The binder covered a largely helical surface of a UPF0033 domain-containing protein from Alcaligenaceae. A short loop led into a helix bearing both hydrophobic and positively charged side chains, and a second helical segment completed the site. The binder was a nanobody (VHH), and residues were numbered sequentially along each chain, not by an antibody scheme. All structures and outcomes were computed predictions, untested by experiment.

Target sequence: MSDTDRGGTQTPENQSGAEGAPAADMEIDATGLACPLPILRAKKALAQLESGQVLKVLTTDRNAIRDFQAFCRQTGNALVLQKEEGGRGIHYLRRR

Starting binder sequence: QLQLVESGGGLVQAGGSLRLSCTASGSAEAAGWFRQGPGKEREFVAVILFSGGGTYYVDSVKGRFTISRDNAKNTLYLQMNSLKSEDTAVYYCAANEEIDPPSWYWGKGTRVTVSS

Predicted starting complex, target first:
Amino acid sequence: MSDTDRGGTQTPENQSGAEGAPAADMEIDATGLACPLPILRAKKALAQLESGQVLKVLTTDRNAIRDFQAFCRQTGNALVLQKEEGGRGIHYLRRR
Amino acid sequence: QLQLVESGGGLVQAGGSLRLSCTASGSAEAAGWFRQGPGKEREFVAVILFSGGGTYYVDSVKGRFTISRDNAKNTLYLQMNSLKSEDTAVYYCAANEEIDPPSWYWGKGTRVTVSS
């Protein structure tokens, strides 16, 4: 299968170390970006989702773990899971 | 090219308040405030995403600072309350015409000095 649908579908074998990671309805790549750009991209993406849907965000900014915790606390979106794999932060957010 | 002009900086005693303003020459998708204290790196303070009005703050200012926007005047505000000496910095308005890919434009800064 070609990788023609990069924005929509990921297979489980792409995510090593994940245990019980929720299915994501959308994934965005915020690697290479510094605060506050990962937050801004996530907020824009969440606005495209319905309540209860899940956004997966990839980051490399070392502050992103703390920033998404604060962002979710400030906005009411749920931070379902955070993990770090291969120098990347992976954040799963559920739209309020 | 988007142009940003800050105003409202000055000298204020600890515990006091200031309101910064930033007038933009055009539209943007997001805008915010950064600051740079003496001998320090520039740091993020607050940002607002114009569609939907979502805001986000660095923890050290959450609850004391409020970012807001007046669309009719194309003006961004930072209301700063309960000021502390560590808030002393040059405050920069910054805006993105688009956040993907990002395109930051910066103002010249306005100085805030908080005396104890």

In the starting model, binder Phe34, Phe44, Val47 and Trp104 gathered around target Pro36. Binder Tyr56 lay against target Ile39 and the second helical segment, while binder Glu29, Ile99 and Asp100 met the stretch containing target Leu40, Arg41 and Lys44. Each design was made from, and compared with, the best one so far, termed the incumbent.

The P101R change was judged a winner for predicted binding. Binder residue 101 only grazed target Arg41, whether proline or arginine. Nearby, binder Asp100 gained a salt bridge to target Lys44 and stopped packing against Arg41, and binder Ala30 eased away from target Leu40. The benefit may therefore have been indirect, arising from a loop freed of a proline constraint. This design became the incumbent.

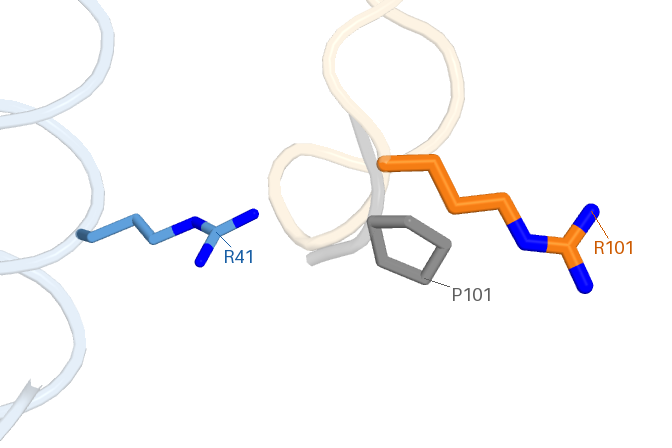
Close-up of P101R beside target Arg41, with the old side chain in gray, the new one in orange and target residues in blue. These views use one predicted model apiece and draw its polar contacts as dashes; the text goes by what most predictions agree on, which may be fewer bonds.

The predicted affinity conferred by D100E exceeded that of the incumbent. Glutamate kept the salt bridge to target Lys44 but lacked aspartate's backbone hydrogen bond to target Arg41, and binder Leu49 lost contact with target Lys43. The longer side chain may have reached the lysine more comfortably, although no new contact accounted for the gain. D100E was carried forward with P101R.

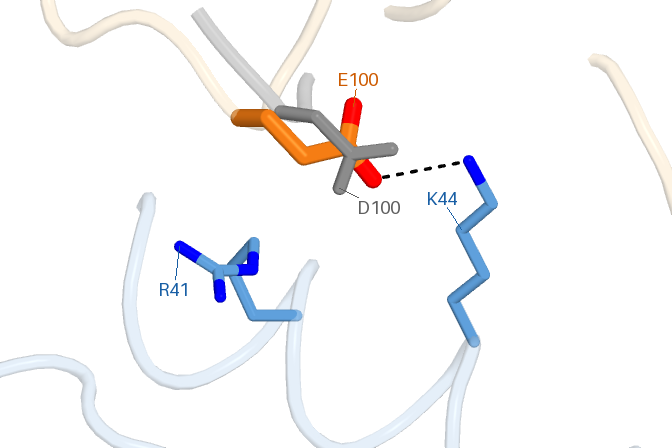
Close-up of D100E with target Arg41 and Lys44.

Against the target, the design combining L49M and P102D was predicted to perform worse than the incumbent. Binder Met49 lay against target Leu40 and Lys43, whereas leucine had met Lys44. Binder Asp102 kept proline's contact with target Leu33 and added Leu37, while binder Trp104 lost target Leu40. Placing a carboxylate among leucines can be costly, but the two changes could not be assessed separately, and neither was kept.

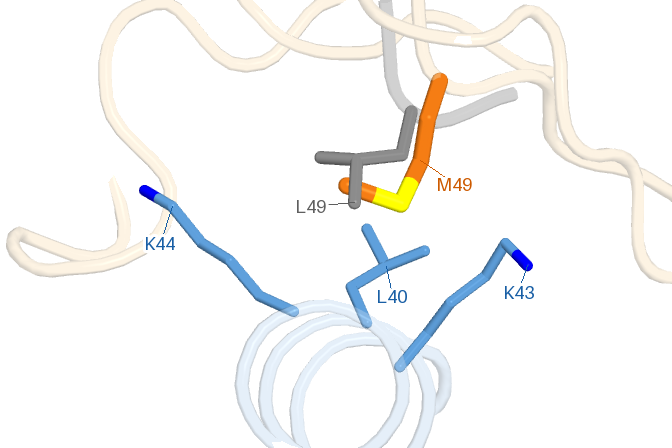
Close-up of L49M with target Leu40, Lys43 and Lys44.

For I99R, the predicted result was a large regression from the incumbent. Binder Ile99 had nestled among target Leu37, Leu40, Arg41 and Lys44, and with arginine the complex could not be modelled reliably. A positive charge was probably ill suited to a site formed by leucines and basic side chains.

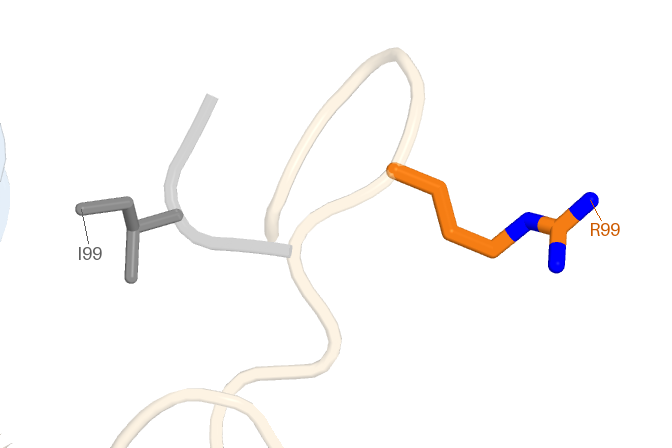
Close-up of I99R, with the previous binder laid onto the new pose.

The A30T change counted as a loss for predicted binding. Threonine pressed against target Leu40, which alanine had only brushed. Binder Ile99 and Glu100 gained backbone hydrogen bonds to target Arg41, while binder Trp104 lost its contact with Leu40. These shifts did not readily explain the decline, and alanine was retained.

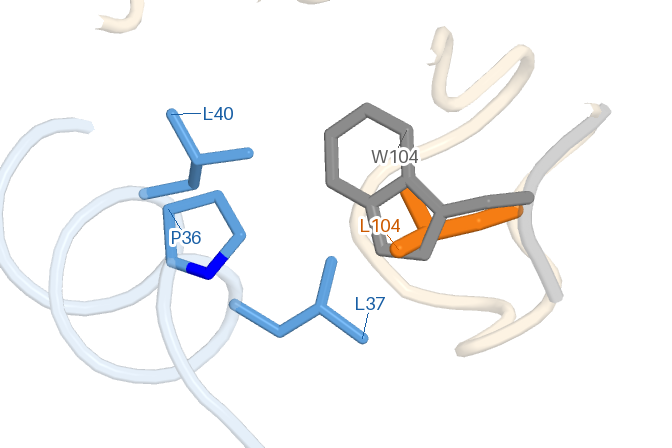
Close-up of W104L with target Pro36, Leu37 and Leu40.

Between those last two designs came the pair L49Y and W104L, whose predicted affinity fell far below that of the same incumbent. Binder Leu49 had contacted target Lys44, and binder Trp104 had spanned target Pro36, Leu37 and Leu40. No dependable binding arrangement emerged for the new design. Loss of the broad indole ring was a plausible cause, but the tyrosine could also have contributed.

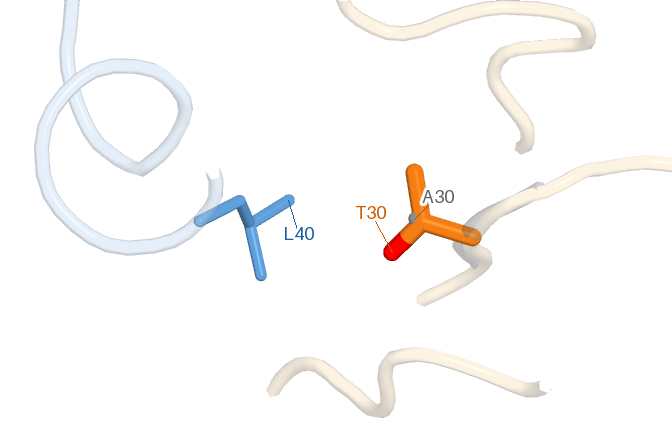
Close-up of A30T with target Leu40.

Against the target, the V47W form was predicted to perform far worse than the incumbent. Tryptophan touched target Pro36 and Leu40, just as valine had. Elsewhere, binder Tyr56 lost target Ala70 and binder Trp104 lost target Leu40, although binder Pro102 gained target Leu37. The much larger ring may have wedged neighbouring parts of the interface apart.

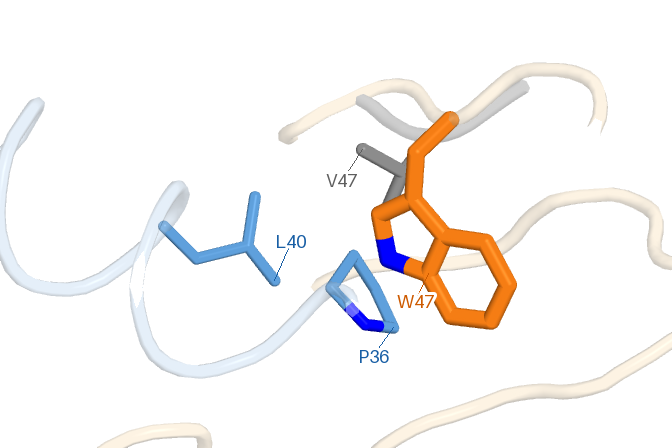
Close-up of V47W with target Pro36 and Leu40.

With L49S, modelled binding showed a steep regression from the incumbent. Leucine had rested against target Lys44, whereas serine scarcely reached target Lys43, and binder Ile99 lost contact with target Leu37. A small polar residue probably could not replace the nonpolar surface that leucine offered to the hydrocarbon portion of lysine.

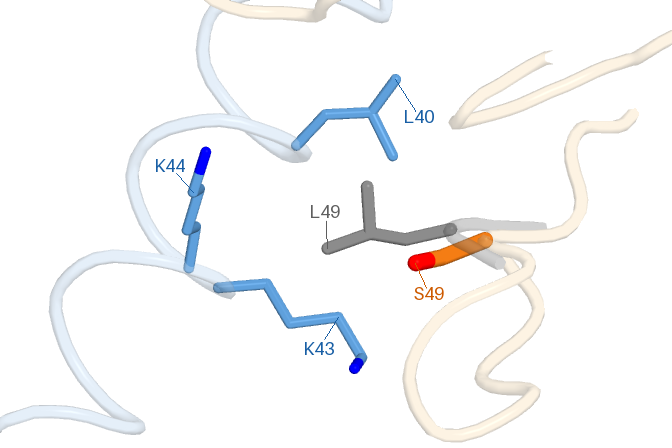
Close-up of L49S with target Leu40, Lys43 and Lys44.

The combination of E98N and E100H was judged a winner for predicted binding. Binder residue 98 had no lasting contact with the target in either form. At binder position 100, the salt bridge to target Lys44 gave way to a histidine that both lay against target Arg41 and hydrogen-bonded to it. Binder Ile99 lost target Lys44, and binder Trp104 lost target Leu40. A flat, polar imidazole can suit an arginine, but removal of the charge at 98 may also have mattered. Both changes joined P101R in the new incumbent.

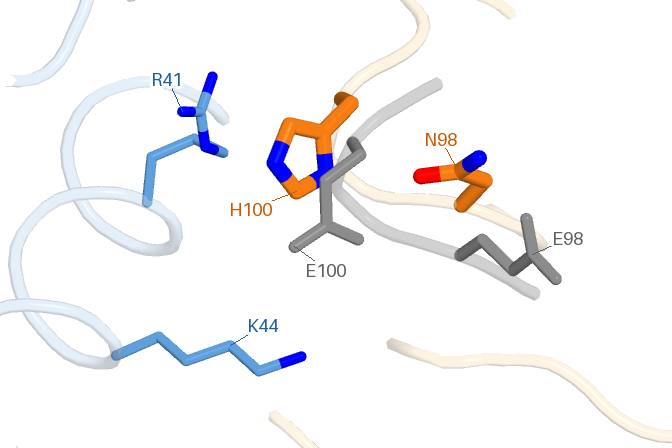
Close-up of E100H and E98N with target Arg41 and Lys44.

The computed affinity conferred by V47L trailed that of the incumbent by a wide margin. Leucine preserved the contacts with target Pro36 and Leu40, and binder Ala30 and Leu49 now also met Leu40. Binder Ile99 gained a backbone hydrogen bond to target Arg41 but lost Leu37, binder His100 lost its hydrogen bond to Arg41, and binder Pro102 left target Leu33. Even a modestly longer side chain thus appeared to shift how the binder sat.

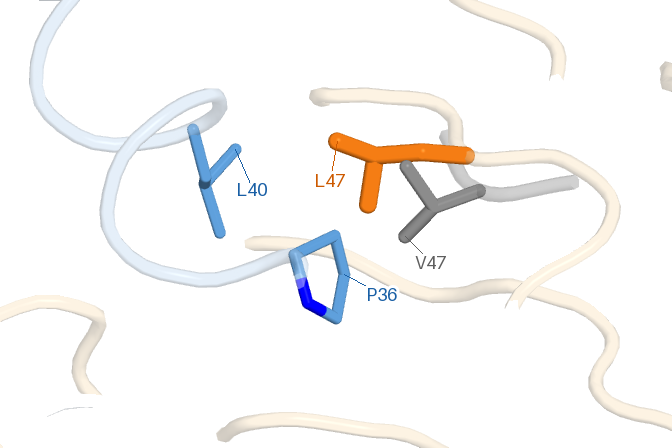
Close-up of V47L with target Pro36 and Leu40.

Against the target, the Y56R form performed far worse than the incumbent in the predictions. Binder Tyr56 had contacted target Ile39, Ala70, Phe71 and Gln74 and hydrogen-bonded to the backbone of Asp67. Arginine retained only Ile39. The backbone hydrogen bond from binder Tyr57 to target Gln74 also disappeared, as did the salt bridge from binder Asp59 to target Arg73, suggesting that the ring had supported this whole edge of the interface.

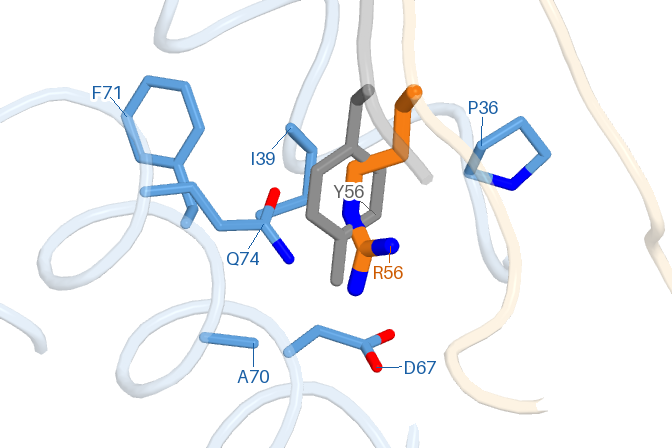
Close-up of Y56R with target Ile39, Asp67, Ala70, Phe71 and Gln74.

For H100D with P102D, the predicted result was a regression from the incumbent. Binder Asp100 still lay against target Arg41, with a salt bridge replacing histidine's hydrogen bond. Binder residue 102 moved from target Leu33 to Leu37, and binder Leu49 gained target Lys43. The new charge pair evidently did not ensure a gain, though the decline could not be assigned to either change alone.

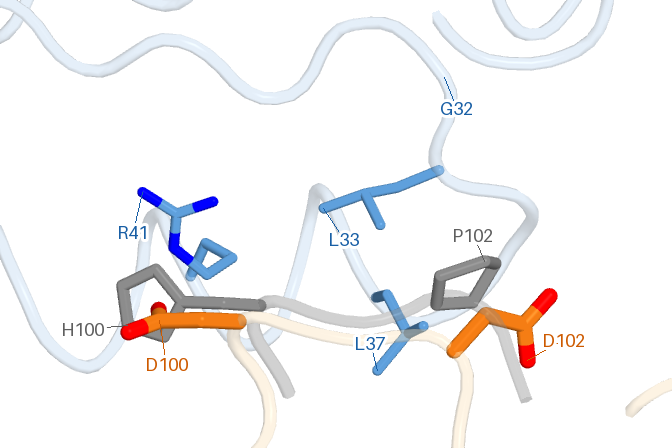
Close-up of H100D and P102D with target Leu33, Leu37 and Arg41.

The Y56H change was judged neutral for predicted binding. Histidine kept the contacts with target Ile39 and Phe71 and hydrogen-bonded to target Gln74, while giving up Ala70 and the bond to the Asp67 backbone. A smaller aromatic ring with a polar group apparently served about as well as tyrosine. The incumbent was retained.

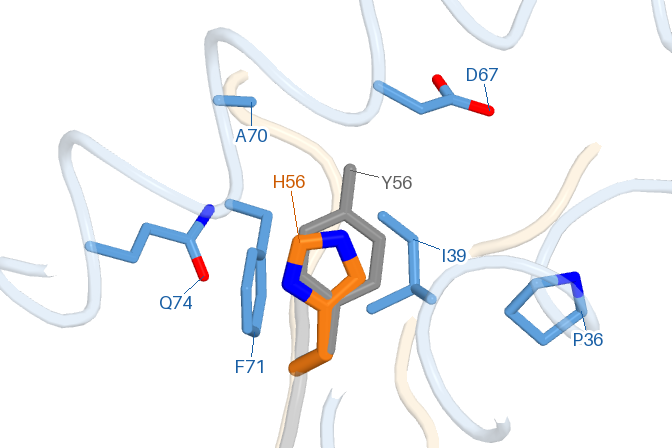
Close-up of Y56H with target Ile39, Asp67, Ala70, Phe71 and Gln74.

The predicted affinity conferred by P102D with S103E roughly equalled that of the incumbent. Binder Asp102 exchanged proline's contact with target Leu33 for contact with Leu37 and a hydrogen bond to the backbone of target Ala34. Binder residue 103 made no persistent target contact before or after. The hydrogen bond may have offset the cost of a charge beside nonpolar residues. Neither change was carried forward.

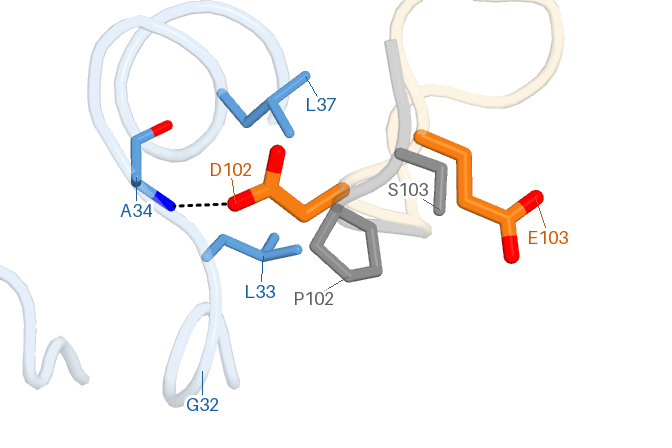
Close-up of P102D and S103E with target Leu33, Ala34 and Leu37.

Against the target, the N96R form was predicted to fare far worse than the incumbent. Arginine settled against target Leu37, which asparagine had only skimmed. Binder Ile99 lost that leucine while gaining a backbone hydrogen bond to target Arg41, and binder Pro102 lost target Leu33. The long, charged side chain may have displaced better-matched hydrophobic packing.

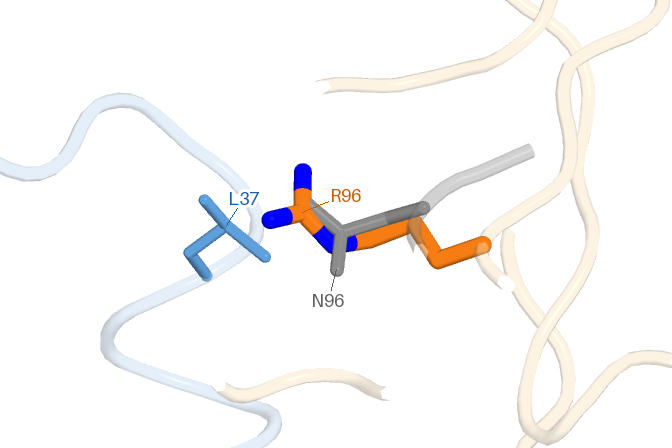
Close-up of N96R with target Leu37.

With Y56G, computed binding regressed sharply from the incumbent, and the binder could not be placed on the target with any certainty. Glycine had no side chain to replace tyrosine's packing against target Ile39, Ala70, Phe71 and Gln74 or its hydrogen bond to the Asp67 backbone. Added backbone flexibility may have compounded the loss.

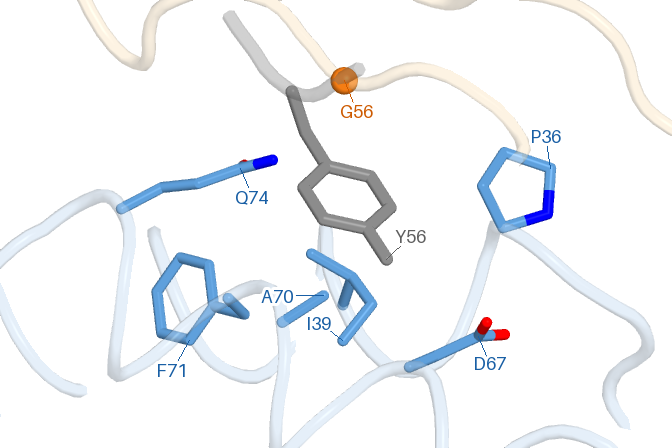
Close-up of Y56G with target Ile39, Asp67, Ala70, Phe71 and Gln74.

The P102L change counted as a heavy loss for predicted binding. Leucine touched target Leu33 as proline had, binder Ile99 regained target Lys44, and binder Glu41 formed a salt bridge with target Arg62. The contacts did not explain the result. Nor was removal of proline a sufficient explanation, since aspartate had been tolerated here alongside S103E.

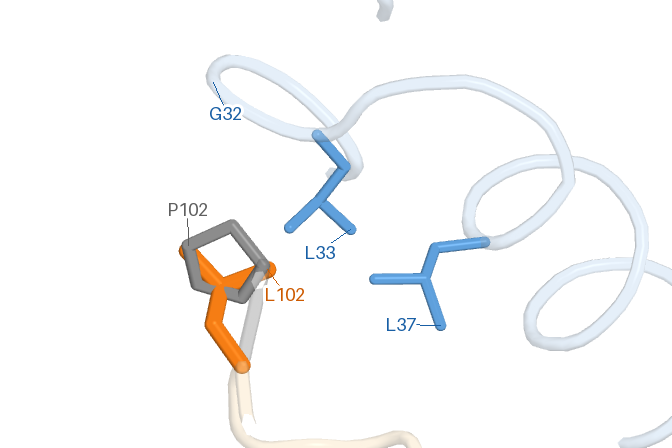
Close-up of P102L with target Gly32, Leu33 and Leu37.

The modelled affinity conferred by V47F with I99L fell far short of the incumbent's. Binder Phe47 kept valine's contacts with target Pro36 and Leu40, but binder Leu99 held only Leu40, losing Leu37 and Arg41. Binder Trp104 gained target Leu40, and binder Pro102 lost target Leu33. Either the bulk at 47 or the altered branching at 99 could have been responsible.

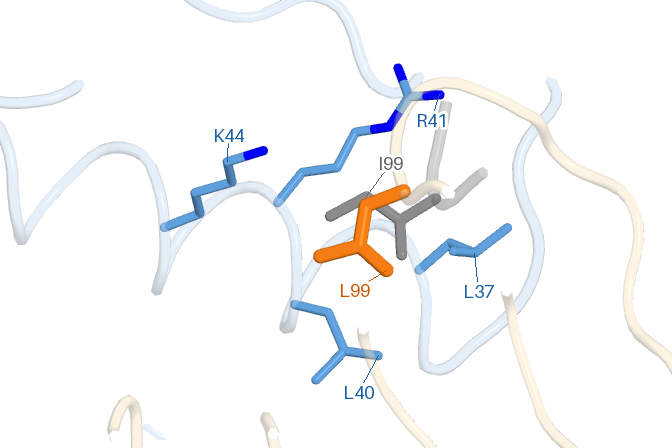
Close-up of I99L with target Leu37, Leu40, Arg41 and Lys44.

The V47W form, this time built on the incumbent carrying Asn98 and His100, was again predicted to perform far worse. Where valine had fitted against target Pro36 and Leu40, tryptophan yielded no trustworthy model of the complex. This was consistent with a site that had little spare room in either background.

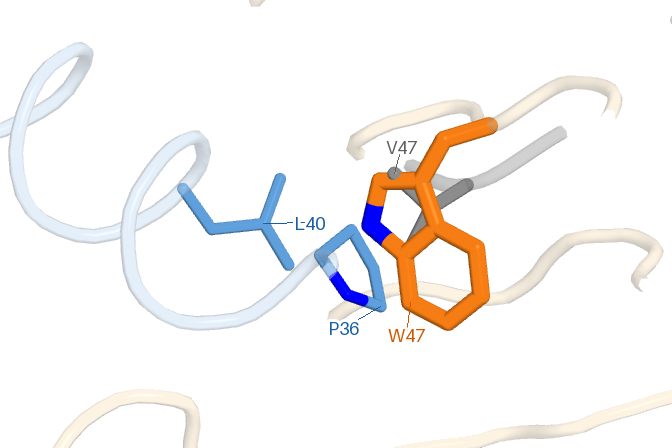
Close-up of V47W with target Pro36 and Leu40.

The best design overall differed from the start by E98N, D100H and P101R. It ranked far above the starting binder in predicted binding, and its interface was modelled with confidence.

Final binder sequence: QLQLVESGGGLVQAGGSLRLSCTASGSAEAAGWFRQGPGKEREFVAVILFSGGGTYYVDSVKGRFTISRDNAKNTLYLQMNSLKSEDTAVYYCAANENIHRPSWYWGKGTRVTVSS

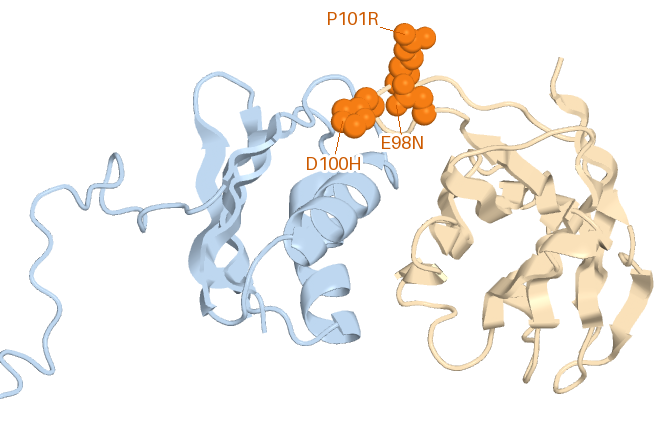
The final complex, with the target in pale blue, the binder in pale orange and side chains that differ from the start as orange spheres.

The predictions favoured a closely fitted hydrophobic centre, with binder Phe34, Phe44, Val47 and Trp104 around target Pro36 and binder Ile99 against target Leu37, Leu40 and Arg41. At binder position 56 they favoured an aromatic ring able to hydrogen-bond, either tyrosine or histidine, facing target Ile39 and Phe71. Polar contacts lined the rim, where binder Glu29 paired with target Lys44, binder Asp59 with target Arg73, and the binder Tyr57 backbone with target Gln74. The preferred binder loop placed His100 on target Arg41 and Pro102 on target Leu33, accompanied by Asn98 and Arg101, which made little direct contact. Alanine was preferred at binder position 30, as was leucine at 49 despite its lack of a steady contact in the final model. The predictions disfavoured every larger replacement tried for Val47, arginine at 56, 96 or 99, glycine at 56, serine at 49 and leucine at 102.